The target was a PqqD family protein from Novosphingobium sp. TH158.

Target sequence: MAMTEHTRISRRETVVSADVSDDAILLDIDSGYFFQLNRTAARIWRLLETPQTLGELTHSLRSSFPADGDAIPADLHVFVADLVDRGIVVAAAG

Starting nanobody sequence: QVQLQESGGGLVQAGGSLRLSCAASGHTFSNYIMGWFRQAPGKEREFVGAINMGDGFTSYADSVKDRFTISRDNAKNTVYLEMNNLKPEDTAVYYCAASKALFLLPLNPGTYDYWGQGTQVTVSS

The two are predicted to dock like this:
Amino acid sequence: MAMTEHTRISRRETVVSADVSDDAILLDIDSGYFFQLNRTAARIWRLLETPQTLGELTHSLRSSFPADGDAIPADLHVFVADLVDRGIVVAAAG
Amino acid sequence: QVQLQESGGGLVQAGGSLRLSCAASGHTFSNYIMGWFRQAPGKEREFVGAINMGDGFTSYADSVKDRFTISRDNAKNTVYLEMNNLKPEDTAVYYCAASKALFLLPLNPGTYDYWGQGTQVTVSS
Repeated sequence: MAMTEHTRISRRETVVSADVSDDAILLDIDSGYFFQLNRTAARIWRLLETPQTLGELTHSLRSSFPADGDAIPADLHVFVADLVDRGIVVAAAG
Repeated sequence: QVQLQESGGGLVQAGGSLRLSCAASGHTFSNYIMGWFRQAPGKEREFVGAINMGDGFTSYADSVKDRFTISRDNAKNTVYLEMNNLKPEDTAVYYCAASKALFLLPLNPGTYDYWGQGTQVTVSS
């Protein structure tokens, strides 16, 4: 599925998380797989406490990291695609 | 095709040091997580540590934290495991592994796609 700024991203219900300082640890309770997220990835994860569009995520990240604004959409797309492929989030047409 | 080759294993006395290398071929690895795992006889393969080859973010198992250091040389597509203050319980076959990721560092063997053949580390008391 091609992702656009209107694509809605939500956490899969089987994934739980814990904050570790600015980082996060994710556990998928179905697979038993753990993942560590660095500070930037943990911020994206925290934004996904409620469903967000890619456009909304991009806007929030640009507000937090204004020097990196041009790179954020491409990096976000790659990150979200990886989370979808691993079954950590669900992407839906908005 | 990604190929990984560990080297640097051997026999060392307790308290000693070893440096393992993992050379990767087939692709540029700036978008990969490179992990180290180990397997002692009769035990399951366990996470030792990993590094994001792009930004250098690292994670370590609690049992090796402060004794082991992972570093990278992107020009050589190589990751290193510097092991200090070695203990007999560190005895294992050490494996290098690779997973494609940007910001997400996998901690389980099942989340890594490519594996080396392993190098034996034996720590005598």

All structures and effects described here were computed by structure prediction, and binding was never measured.

The first mutant was N108S, in the binder's CDR3, where N108 lay against target Y33 and hydrogen-bonded to the backbone of target F34. Predicted binding was essentially unchanged. Serine kept both interactions, suggesting that a smaller polar residue could do the same job, and binder L107 gained contact with target Q36. The starting design remained the parent sequence.

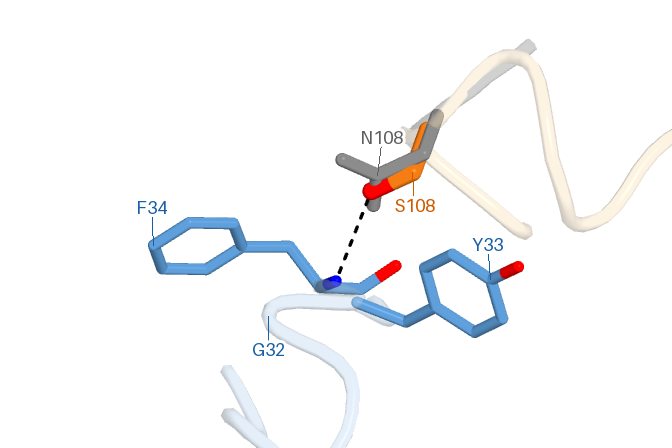
N108S beside target G32, Y33 and F34, with the old side chain gray, the new one orange and target residues blue. Each close-up shows one of several predicted models, with close polar atoms joined by dashes; a bond that most other predictions lack is treated as absent in the text.

L105I changed a CDR3 leucine that touched target Q36 and shared a backbone hydrogen bond with it. Predicted affinity rose, and this mutant became the parent sequence. I105 kept only the backbone bond, so the contacts did not explain the gain. A β-branched residue may favor the extended conformation needed to pair with the target's strand.

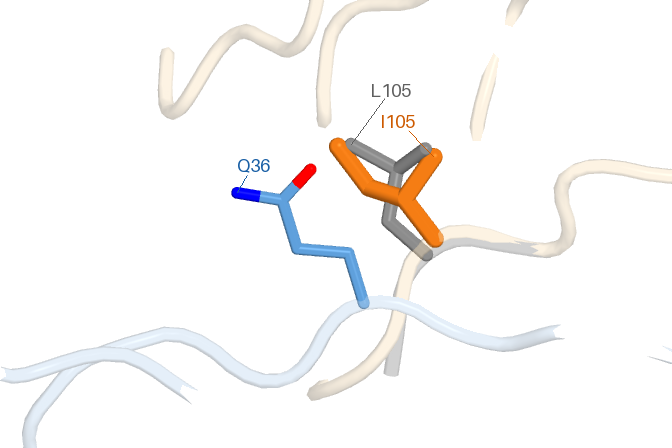
L105I beside target Q36.

F103P+L107G altered two CDR3 residues: F103 sat against D75, V78 and F79 on a target helix, while L107 paired with the backbone of target F34 and touched F34 and F35. The modelled interface deteriorated sharply, and the binder could not be placed reliably. Lost hydrophobic packing or an altered loop backbone could have been responsible.

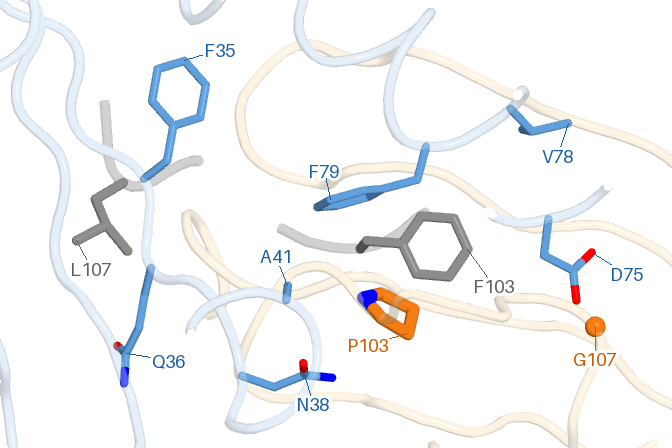
F103P+L107G with target F35, Q36, D75, V78 and F79.

In L104W+T111F, both in CDR3, the original leucine contacted target F35, L37 and R86, and the threonine rested on target Y33. Predicted binding was greatly reduced, with no dependable binding mode. One or both aromatic rings may have been too bulky to fit.

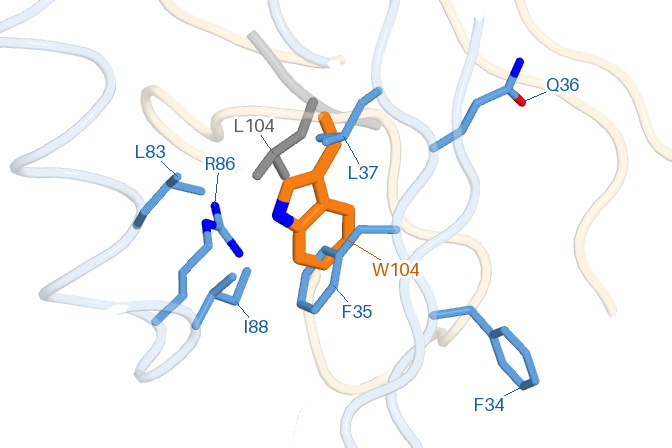
L104W laid onto the earlier pose, with target F35, L37, L83 and R86.

N108W+T111F replaced two binder residues touching target Y33, of which N108 also hydrogen-bonded to the backbone of target G32 and F34. Predicted affinity fell steeply. The binder adopted a different pose, with W108 among target residues including L61, F65 and I72, and F111 against T40, I44 and F79. The rings apparently favored other hydrophobic surfaces, which did not compensate for losing the original arrangement.

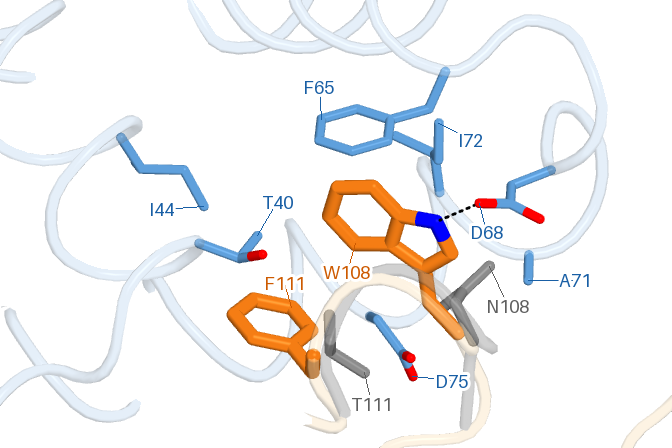
N108W+T111F, with the old binder laid onto the new pose, near target T40, I44, F65, D68, I72 and D75.

I105S changed the isoleucine whose backbone paired with target Q36. The substitution was expected to hurt badly, and no convincing complex emerged. Serine can form the same backbone bond, so the side chain probably mattered indirectly, with leucine and isoleucine better able to hold the loop in shape.

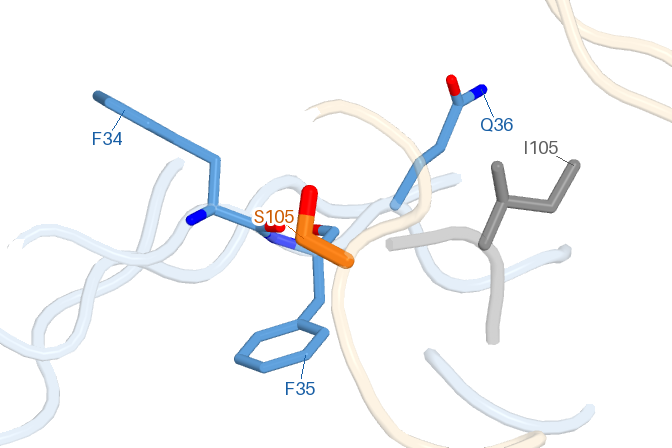
I105S laid onto the earlier pose, with target F34, F35 and Q36.

G110I+T111S involved neighboring CDR3 residues: G110 only grazed target Y33, while T111 leaned on it. Predicted binding dropped far below that of the parent sequence, leaving the binder's position uncertain. Either added bulk at 110 or loss of the threonine methyl group could have disturbed this end of the loop.

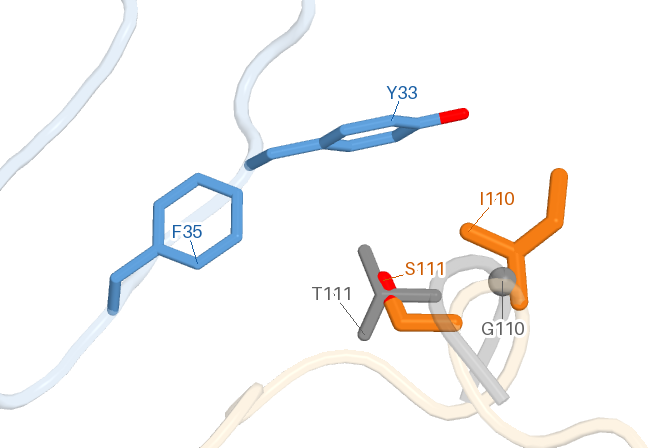
G110I+T111S with target Y33 and F35.

G110I was then made alone, at the glycine bordering target Y33. The modelled interface deteriorated severely, again without a reliable pose, so T111S was not needed for the loss. Glycine may allow a backbone turn or a close approach that isoleucine cannot.

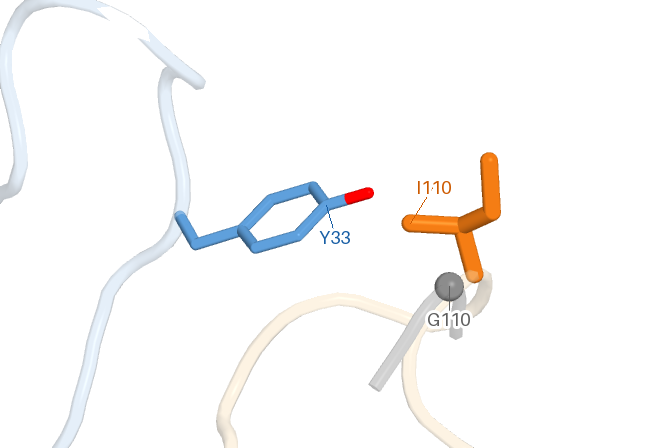
G110I beside target Y33.

S99M+N108V replaced a CDR3 serine in marginal contact with target R86 and the asparagine bonded to the backbone of target G32 and F34. Predicted affinity fell a long way. M99 still hardly reached R86, while V108 touched Y33 and F34 without hydrogen-bonding. Losing the polar group at 108 was a plausible cause, although an effect of methionine could not be excluded.

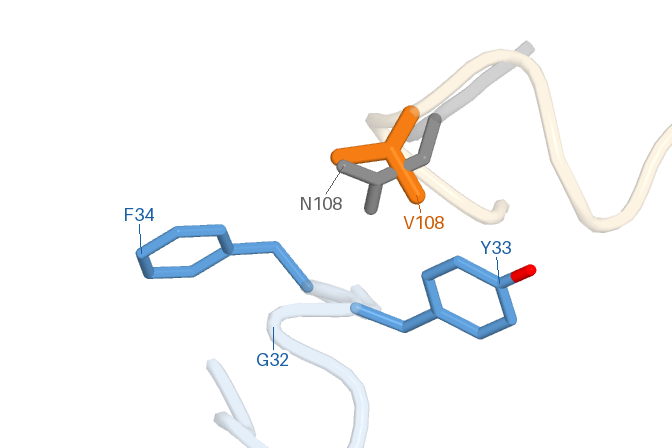
N108V with target G32, Y33 and F34.

F57V+F103L exchanged two aromatic residues for aliphatic ones. F57, in CDR2, lay over target D23, Q36 and N38, and F103 met target D75, V78 and F79. The pair was expected to hurt considerably and gave no trustworthy pose. The smaller side chains probably covered these surfaces less well, but their effects were not separated.

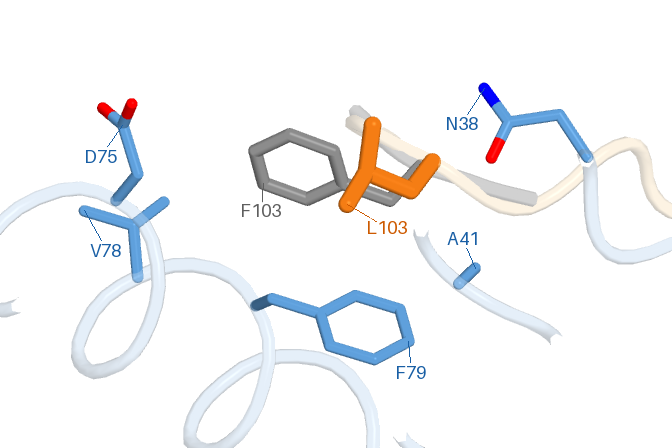
F103L with target N38, A41, D75, V78 and F79.

L102K+N108S changed a CDR3 leucine touching target V78, together with the asparagine contacting target G32, Y33 and F34. Predicted binding improved, and both substitutions joined L105I in the parent sequence. K102 formed a salt bridge with target D75, S108 retained the Y33 contact and F34 hydrogen bond, and binder L107 gained contact with target Q36. Because N108S alone had been neutral in the starting design, the new charge pair was the likelier source of the gain, though L102K was never tested alone.

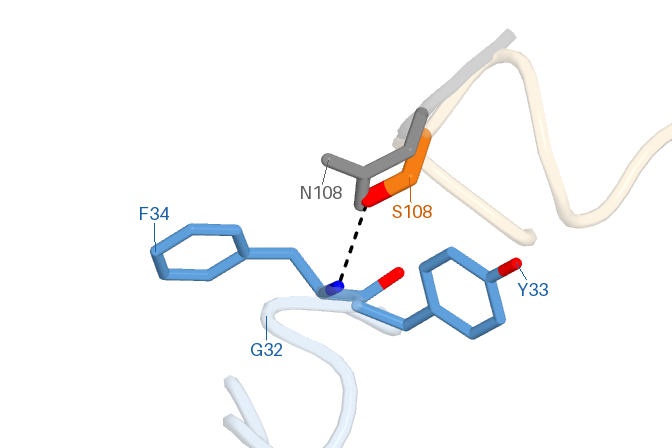
N108S with target G32, Y33 and F34.

L107V+G110R altered the leucine now spanning target F34, F35 and Q36, and the glycine at the edge of target Y33. There was a large fall in predicted affinity, and the model found no secure placement. This fitted a need for glycine at 110, although valine's shorter reach might also have contributed.

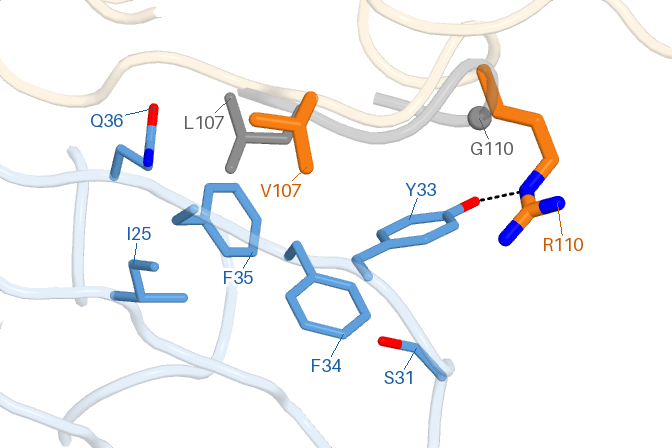
L107V+G110R with target I25, Y33, F34, F35 and Q36.

In L104G+G110D, the leucine had been seated among target F35, L37 and R86, while the glycine skimmed target Y33. Predicted binding was much reduced, with no well-defined complex. Removing the leucine side chain presumably left a hydrophobic patch uncovered, but replacing G110 could have been enough by itself.

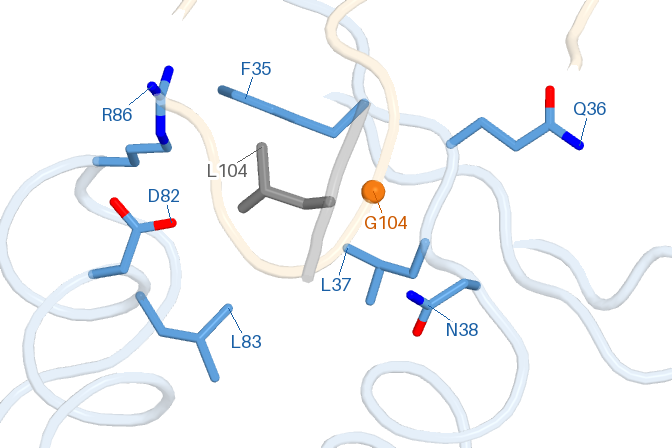
L104G with target F35, L37, L83 and R86.

F57K+K100Y replaced the CDR2 phenylalanine, which by now rested only on target N38, and a CDR3 lysine whose backbone hydrogen-bonded to target R86. Predicted affinity fell. K57 made no persistent target contact, whereas Y100 preserved the backbone bond. That pointed to the lost aromatic contact, without ruling out a cost from tyrosine.

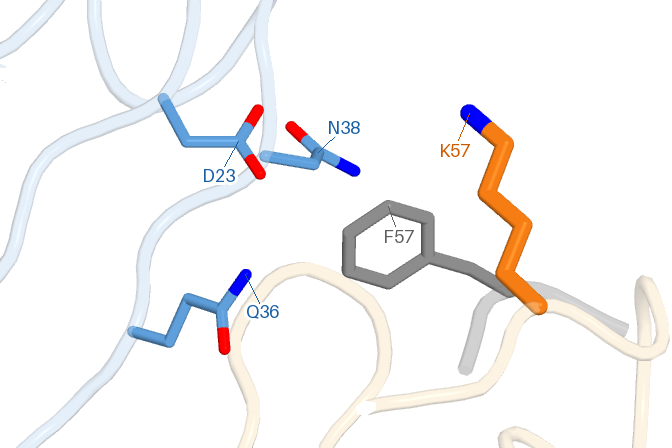
F57K with target D23, Q36 and N38.

L107R changed the leucine that lay along target F34, F35 and Q36 and paired with the F34 backbone. The modelled interface deteriorated markedly. Arginine kept the backbone bond and F34 contact and added a hydrogen bond to Q36, but no longer touched F35. The new bond probably could not repay the cost of placing a charge against this aromatic stretch.

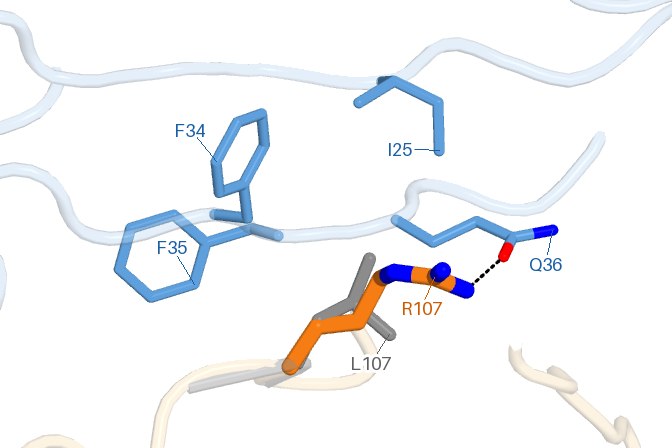
L107R with target I25, F34, F35 and Q36.

F103Y+S108G modified the ring facing target D75, V78 and F79, and the serine that touched target Y33 and bonded to the F34 backbone. Predicted binding was strongly reduced. Y103 kept its contacts and added a hydrogen bond to D75, and binder L104 reached target L83. However, G108 only brushed F34, and binder K100 lost its backbone bond to target R86. Losing the serine may have loosened the loop, or the tyrosine hydroxyl may have shifted it.

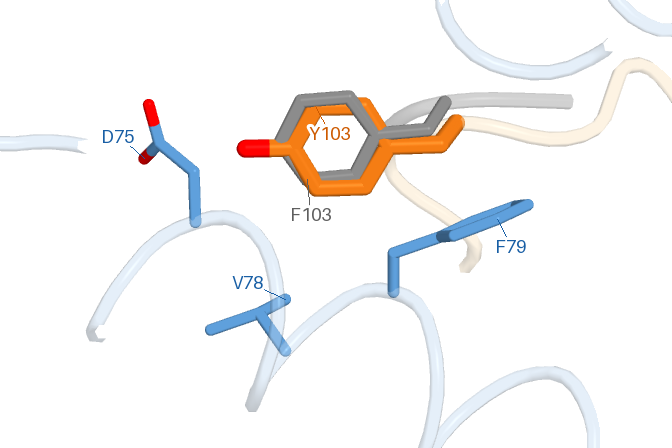
F103Y with target D75, V78 and F79.

P106E replaced the CDR3 proline nestled against target F35. It was expected to hurt greatly, and the binder had no clear docking position. Proline likely supplied both a nonpolar contact and backbone rigidity, which a flexible, charged glutamate would not reproduce.

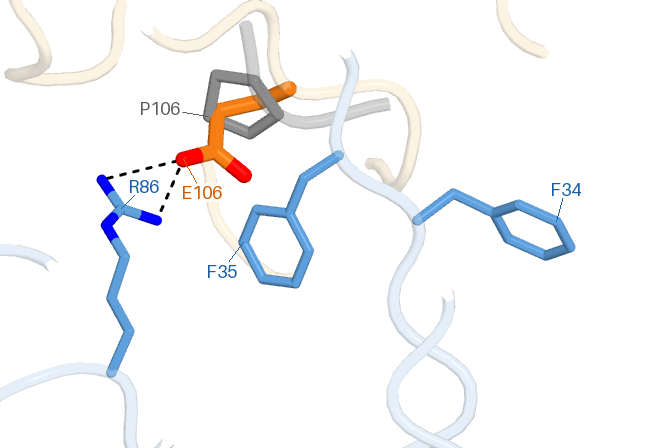
P106E with target F34, F35 and R86.

The best design overall was L102K+L105I+N108S. Its predicted binding was much improved over the start, and its interface was modelled with moderate confidence.

Final sequence: QVQLQESGGGLVQAGGSLRLSCAASGHTFSNYIMGWFRQAPGKEREFVGAINMGDGFTSYADSVKDRFTISRDNAKNTVYLEMNNLKPEDTAVYYCAASKAKFLIPLSPGTYDYWGQGTQVTVSS

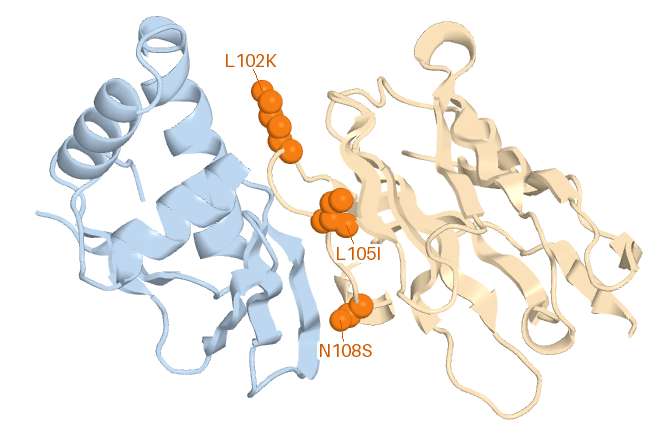
The whole final complex, with the target pale blue, the binder pale orange and side chains that differ from the start as orange spheres.

The predictions favored a CDR3 running along the target's Y33 to L37 strand, with binder positions 105 and 107 pairing backbone to backbone with target Q36 and F34. This segment did best when nonpolar: leucine at 104 and 107, isoleucine at 105 and proline at 106. A small hydrogen-bonding residue, serine or asparagine, suited 108, with glycine at 110 and threonine retained at 111. Facing the target's helical surface, the preferred binder had phenylalanine at 103 against V78 and F79, a positive charge at 102 near D75, and hydrogen bonds from S99 and the K100 backbone to R86. In CDR2, F57 and S59 added contacts with target N38 and Q36.

The clearest things to avoid were serine at 105, glutamate at 106, arginine at 107 and isoleucine at 110. On the weaker evidence of paired substitutions, the predictions also disfavored replacing F57, F103 or L104, removing the small polar side chain at 108, or putting a large ring at 111.